Scientist: An arginine stands out on a helix of our target, a bacterial PqqD family protein, where the nanobody's CDR2 and CDR3 loops both reach it.

The target is: MKKSEVEKSKINLLDLIPVRNIKWEKKEDGLIILFKPKFEHAFFKKYVLPRLKKPYYKIKLDHVGSFTWELCDGSLRVKEVAKNLKDKFGEDVEPLYDRLALFLKSLEKTHLIFYKRQNK

The starting binder is: EVQLVESGGGVVQPGRSLRLSCAASGFTIRLITMHWVRQAPGKGLEWIGNINYRGTTNYNPSLKSLVTISRDDSTNTLYLQMNSLRAEDTAIYYCAREESNYIGGGYLDYWGKGTLVTVSS

Modelled complex:
């Protein structure tokens, strides 16, 4: 991998635009619940998942995660999401970029979000 | 691959102190909430305490005067200091990782294999 491609990849994370890609809801207390399907394999999703009493498990986000999730509507770069987090929560979100990246990577790896340009 | 390896257990006399270590690999301990949990013979799991990404510690009220949790970010290692050990502190001691970064009500998703502490005269 060329050095410039590695450096561009690191910079481009902040320029990527996260987009929600799963069923979710906002509770009265303002916290977000994500509904992650128990199966991702196409066969099980098509034939098994609809027959389960509880076809998903719930992922409850905390206040910071809930705020972040709502910003992942396809309108903001990660850089801008980070600025909103800092403005809202101050020092409580530090180390901001590392923690935000960890969260977004976890969501993207499990297909709960995607990035615009993630098919590059 | 996430791995947690506890060490520092062994046989120790009542009244003595012992420091346990938990070496973490595959993730950055600084960014995650880490826990110590123990299980005495024939008993259920007992939560000892945790340390979060900011360094804030929380302890089981029944143990808080006897234990201190710390970490060394440069070596990615979690510690449990136990003082004034008693026979009832005989247990397998586990470190565990909490899936809680931006997530409420996290569960412990990775555990070490444990280190045995035996407090015996």
């Amino acid at each position: 991998m060329k050095k410039s491609e590695v450096e561009k990849s690191k910079i481009n994370l902040l320029d990527l635009i996260p987009v929600r890609n799963i069923k979710w809801e906002k509770k009265e207390d303002g916290l977000i619940i994500l509904f992650k399907p128990k199966f991702e394999h196409a066969f099980f999703k098509k034939y098994v998942l609809p027959r389960l009493k509880k076809p998903y498990y719930k992922i409850k986000l905390d206040h910071v995660g809930s705020f972040t999730w709502e910003l992942c509507d396809g309108s903001l770069r990660v850089k801008e999401v980070a600025k909103n987090l800092k403005d809202k929560f101050g020092e409580d979100v530090e180390p901001l970029y590392d923690r935000l990246a960890l969260f977004l990577k976890s969501l993207e790896k499990t297909h709960l979000i995607f990035y615009k340009r993630q098919n590059k | 691959e996430v791995q947690l390896v506890e060490s520092g257990g062994g046989v120790v006399q009542p009244g003595r102190s012992l420091r346990l270590s938990c070496a973490a690999s595959g993730f950055t301990i600084r960014l995650i909430t880490m826990h110590w949990v123990r299980q005495a013979p024939g008993k259920g799991l007992e939560w000892i305490g945790n340390i979060n990404y900011r360094g804030t510690t929380n302890y089981n009220p029944s143990l808080k005067s006897l234990v201190t949790i710390s970490r060394d970010d440069s070596t990615n290692t979690l510690y449990l200091q136990m003082n004034s050990l008693r026979a009832e502190d005989t247990a397998i001691y586990y470190c565990a990782r909490e899936e809680s970064n931006y997530i409420g009500g996290g569960y412990l998703d990775y555990w070490g294999k444990g280190t045995l502490v035996t407090v015996s005269s």

Colleague: That is target R99, numbering each chain sequentially rather than by an antibody scheme. The structures are predictions, and every binding outcome is inferred from them, with nothing measured.

Scientist: The first trial changes the binder's R to E at position 30 and N to G at position 101. R30 rests on target P95, while N101 hydrogen-bonds to target R99 and touches L102. What happens?

Colleague: It ranks far lower, with no reliable placement on the target, so the start remains our baseline, the best design so far. Charge reversal or a floppier CDR3 could be responsible.

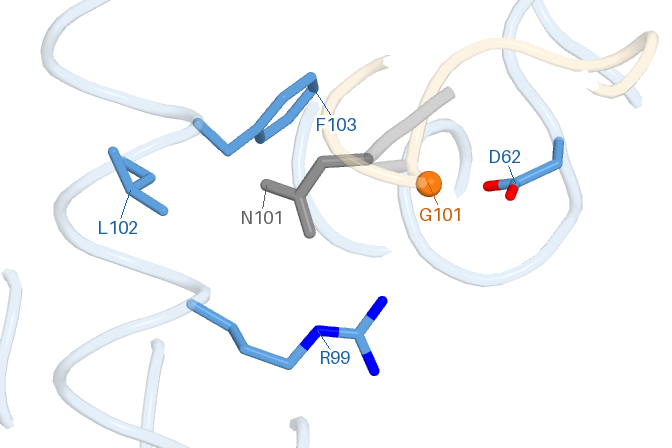
N to G at position 101, old side chain gray and new orange, with target R99, L102 and F103 in blue. The close-ups each come from a single predicted structure, whose polar contacts are dashed; the description keeps to bonds found in a majority of the models.

Scientist: What about R to K at position 54 with I to D at position 103? The arginine forms a salt bridge with target D92, and the isoleucine lies against target I59.

Colleague: Predicted binding is much weaker, and the pose is uncertain. Lysine keeps the charge, so I suspect the aspartate beside a greasy residue, though neither mutation is isolated.

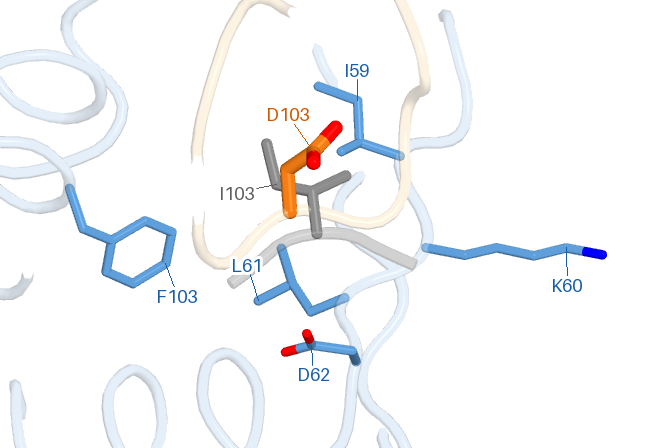
I to D at position 103, with target I59, K60 and L61.

Scientist: Take Y to S at position 102 and G to Y at position 104. The tyrosine nestles among target V64, G65, T68, R99, L100 and F103. The two positions make backbone hydrogen bonds to target D62 and K60, respectively.

Colleague: That is expected to hurt badly. No convincing complex forms, perhaps because serine leaves a hollow or the new tyrosine crowds the backbone pairing.

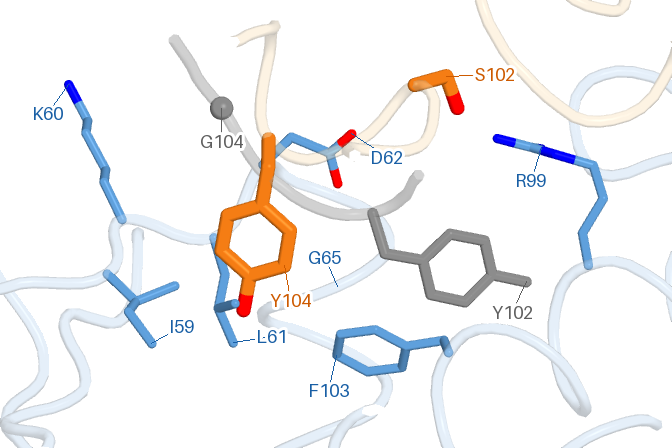
Y to S at position 102 and G to Y at position 104, overlaid on the baseline pose with target K60, D62 and F103.

Scientist: And N to I at position 101 with Y to G at position 102, where both old residues contact target R99?

Colleague: It ranks far below the baseline and has no dependable pose. Losing the amide's hydrogen bonding or the aromatic ring might each explain it.

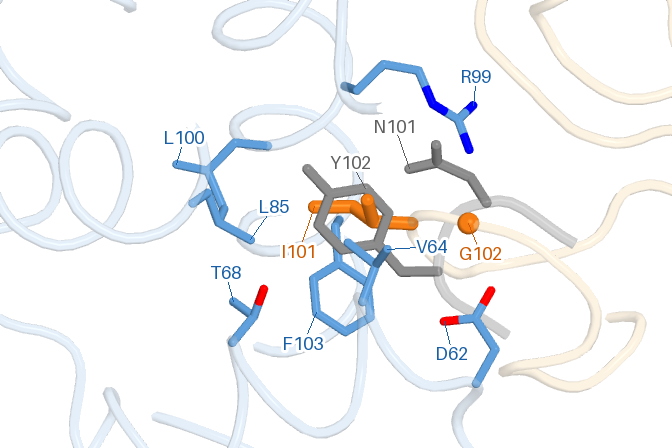
N to I at position 101 and Y to G at position 102, with target V64, R99 and F103.

Scientist: Next is L to M at position 31 and R to Y at position 54. The leucine touches target D98 and L102, and the arginine pairs with target D92.

Colleague: The pair is predicted to be very damaging, leaving the contacts unresolved. Tyrosine cannot form the salt bridge, and flexible methionine may pack less snugly.

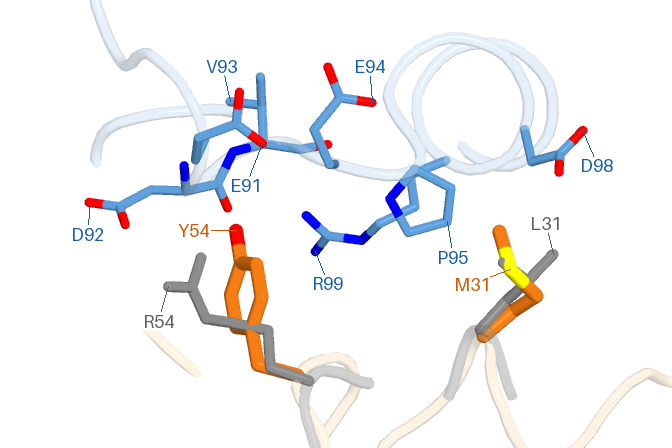
L to M at position 31 and R to Y at position 54, overlaid on the baseline pose with target D92 and D98.

Scientist: How about S to F at position 100 with N to P at position 101? The serine only grazes target D62, and the asparagine hydrogen-bonds to target R99.

Colleague: Predicted binding is much stronger, and this becomes the baseline. Binder F100 settles against target I59, F103, S106 and L107, and binder P101 against target R99, L102 and F103. Binder E99 gains a salt bridge to target K36, though some contacts go, including binder I103 on target I59. The phenyl ring probably buries a hydrophobic patch while proline steadies the loop.

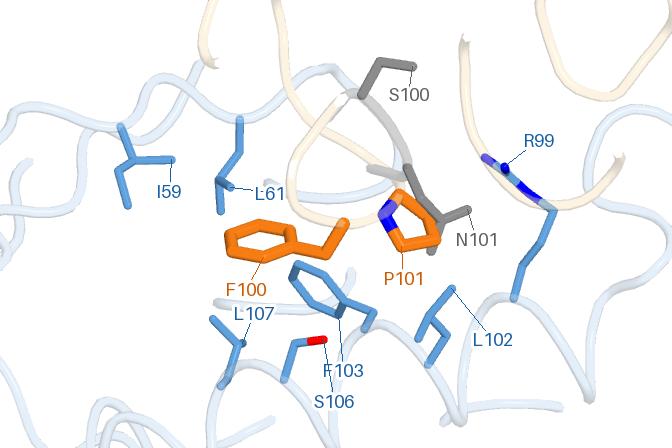
S to F at position 100 and N to P at position 101, with target I59, L102, F103 and L107.

Scientist: From there, what does P to I at position 101 do, where proline meets target R99, L102 and F103?

Colleague: It ranks far lower, without a trustworthy pose. Hydrophobicity alone seems insufficient, and a branched side chain may not fit.

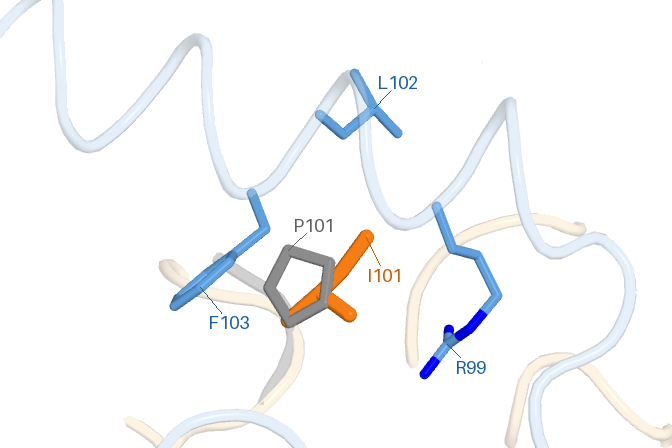
P to I at position 101, with target R99, L102 and F103.

Scientist: And R to Y at position 54 alone, at the salt bridge with target D92?

Colleague: That is expected to hurt. The tyrosine hydrogen-bonds to the backbone of D92, and binder Y53 picks up target E94 and P95, while binder R30 leaves P95. These gains apparently fail to repay the lost charge pairing and packing.

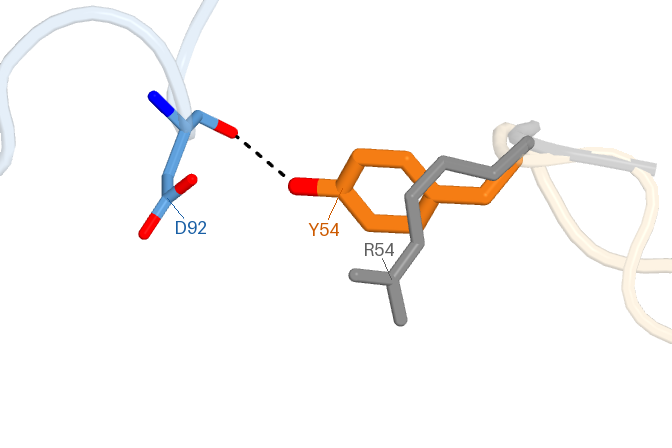
R to Y at position 54 beside target D92, with the old binder overlaid on the new pose.

Scientist: Consider R to S at position 30, which touches target P95, with Y to D at position 102, which packs around target V64 and F103 and now hydrogen-bonds to the backbone of L100.

Colleague: Predicted binding is far weaker, with no settled arrangement. Burying a carboxylate among nonpolar residues is a likely cost, although the serine may contribute.

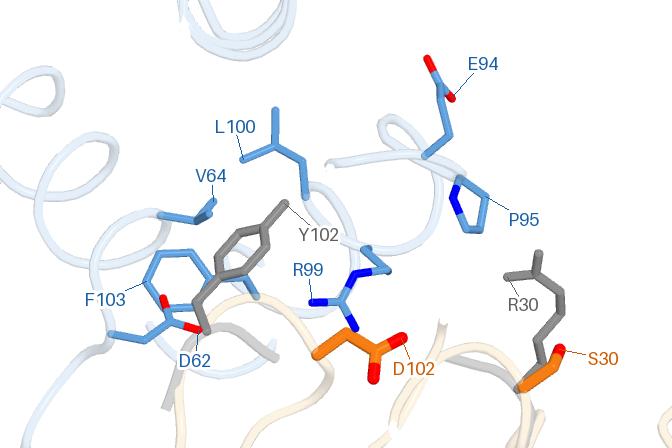
R to S at position 30 and Y to D at position 102, overlaid on the baseline pose with target V64, P95 and F103.

Scientist: What of P to D at position 101, against target R99, L102 and F103?

Colleague: It is predicted to be severely damaging, and no credible interface emerges. Despite the nearby arginine, aspartate probably suits this largely nonpolar spot poorly, and it lacks proline's rigidity.

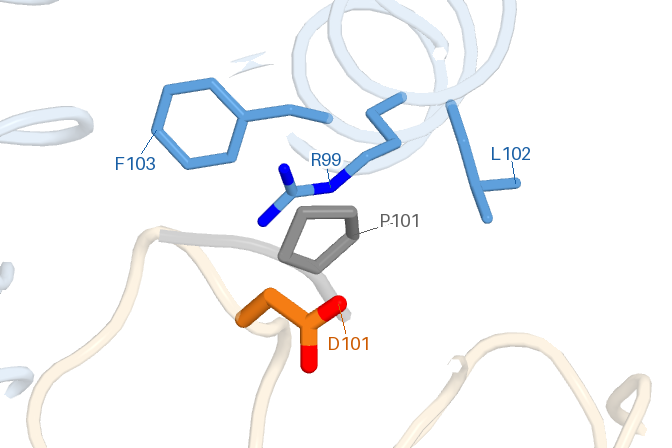
P to D at position 101, with target R99, L102 and F103.

Scientist: And G to N at position 104? Glycine makes just a backbone hydrogen bond with target K60.

Colleague: It ranks higher and is carried forward. Asparagine keeps that bond and leans on target K60 and D62, plausibly filling spare room. Binder R54 also bonds to the backbone of target D92, and binder Y107 reaches target Y57.

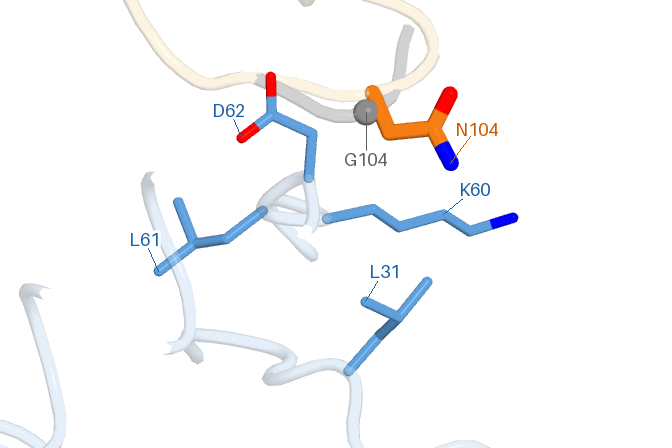
G to N at position 104, with target K60, L61 and D62.

Scientist: What about Y to G at position 102 alone, where the ring lies among target V64, G65, R99, L100 and F103?

Colleague: That is expected to hurt greatly, and the binder cannot be placed reliably. Glycine could still offer the backbone bond to target D62, so the side chain appears to be an anchor.

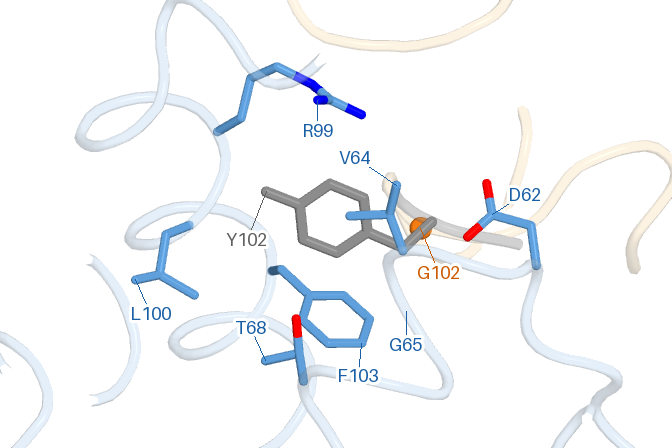
Y to G at position 102, with target D62, V64, L100 and F103.

Scientist: Suppose Y to D at position 102, in that same pocket, accompanies Y to V at position 107, which touches target Y57.

Colleague: The variant ranks far lower, its contacts uncertain. Losing the anchor could suffice, so this says little about valine.

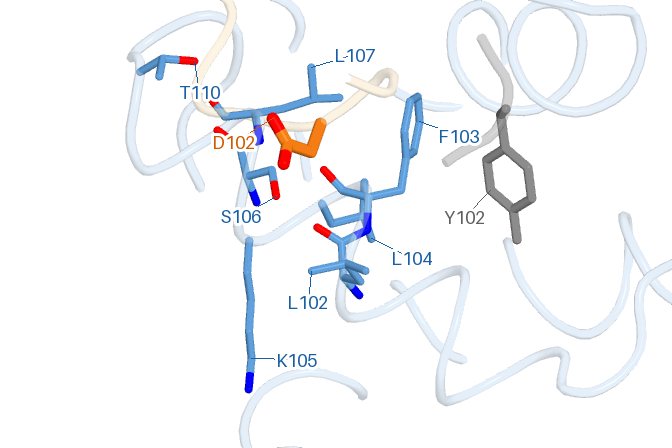
Y to D at position 102, overlaid on the baseline pose with target L102, F103 and S106.

Scientist: Then Y to K at position 53 with P to E at position 101? Both old residues touch target R99, and the tyrosine also bonds to the backbone of target D92.

Colleague: Modelled binding is much weaker, with no clear pose. Lysine may repel the target's arginine, and glutamate may disturb the loop's shape and packing.

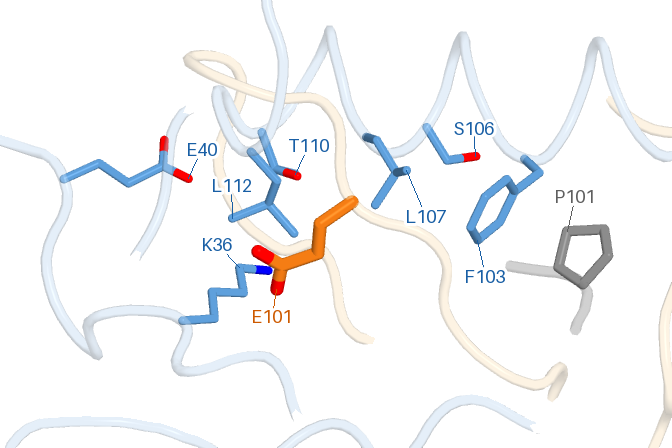
P to E at position 101, overlaid on the baseline pose with target F103, S106 and L107.

Scientist: Another trial pairs Y to K at position 53, beside target R99, with N to L at position 104, beside target K60 and D62.

Colleague: This is predicted to be highly damaging, and the geometry is unresolved. The same repulsion could apply, or leucine may suit those charged neighbours badly.

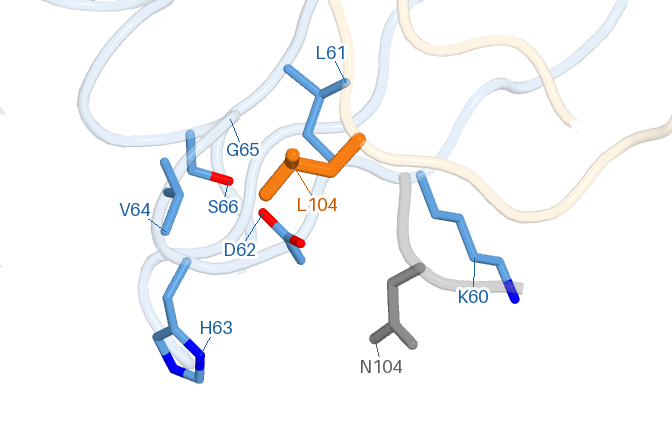
N to L at position 104, overlaid on the baseline pose with target K60, D62 and H63.

Scientist: With those same starting contacts, how do Y to F at position 53 and N to A at position 104 fare?

Colleague: Together they are expected to help, and both join the baseline. Binder F53 stays on target R99 without the bond to D92, while alanine keeps asparagine's contacts. Binder F100 adds target L61, binder Y107 trades target Y57 for a bond to the backbone of K60, and binder P101 leaves target R99. The hydroxyl and amide seem dispensable, but neither mutation can take sole credit.

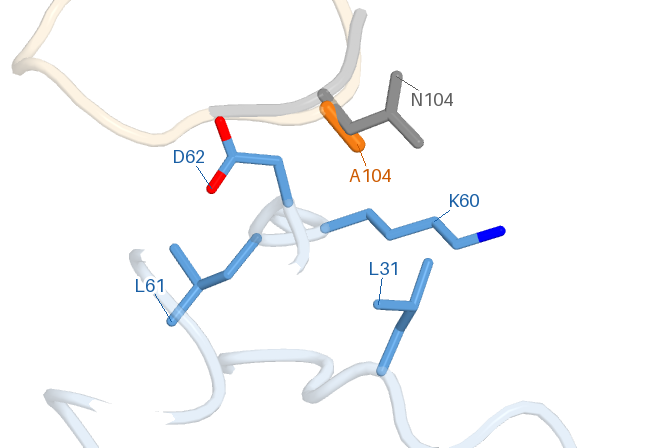
N to A at position 104, with target K60, L61 and D62.

Scientist: And F to T at position 100, where the ring covers target I59, L61, F103, S106 and L107?

Colleague: It ranks far lower. Threonine merely brushes target L102, F103 and S106. Binder E99 loses its salt bridge, and binder Y102 its bond to target L100. Threonine is probably too small to cover the patch and seat the loop.

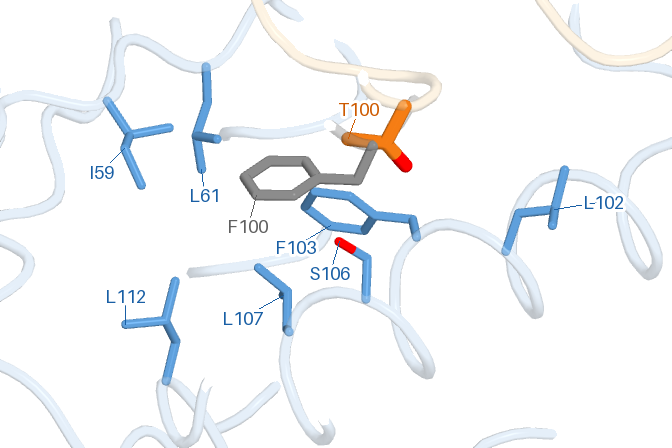
F to T at position 100, with target I59, L61, F103 and L107.

Scientist: Which design ranks highest overall?

Colleague: The binder carrying F53, F100, P101 and A104, which ranks far above the start and has a confidently predicted interface: EVQLVESGGGVVQPGRSLRLSCAASGFTIRLITMHWVRQAPGKGLEWIGNINFRGTTNYNPSLKSLVTISRDDSTNTLYLQMNSLRAEDTAIYYCAREEFPYIAGGYLDYWGKGTLVTVSS

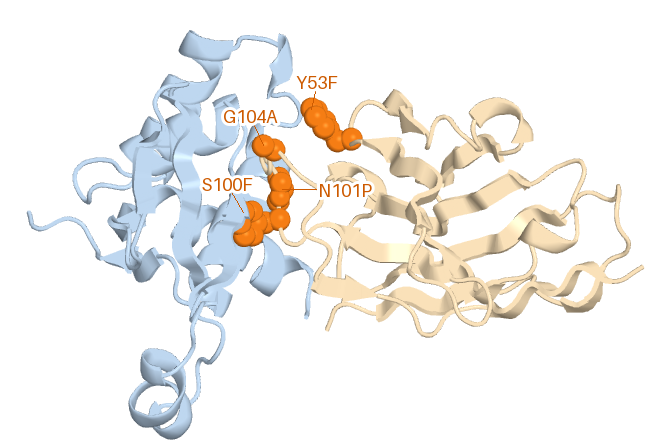
The final complex, target pale blue and binder pale orange, with side chains that differ from the start as orange spheres.

Scientist: So what does this target want from a binder?

Colleague: The predictions favor a CDR3 with large aromatics, F100 and Y102, packed around target F103, and proline between them. They favor a compact side chain at binder position 104, alanine or asparagine, with backbone pairing to target K60. Binder I103 and Y107 lie along target I59, and binder E99 pairs with target K36, though their individual worth is untested.

In CDR2, they favor a ring at position 53 against target R99 and arginine at position 54 against target D92, although the final model shows hydrogen bonding and packing there without the salt bridge. They argue against shrinking either CDR3 anchor or replacing the proline with isoleucine or an acid. Lysine at binder position 53, aspartate at 103 and bulk at 104 also look risky, but that evidence comes only from paired mutations.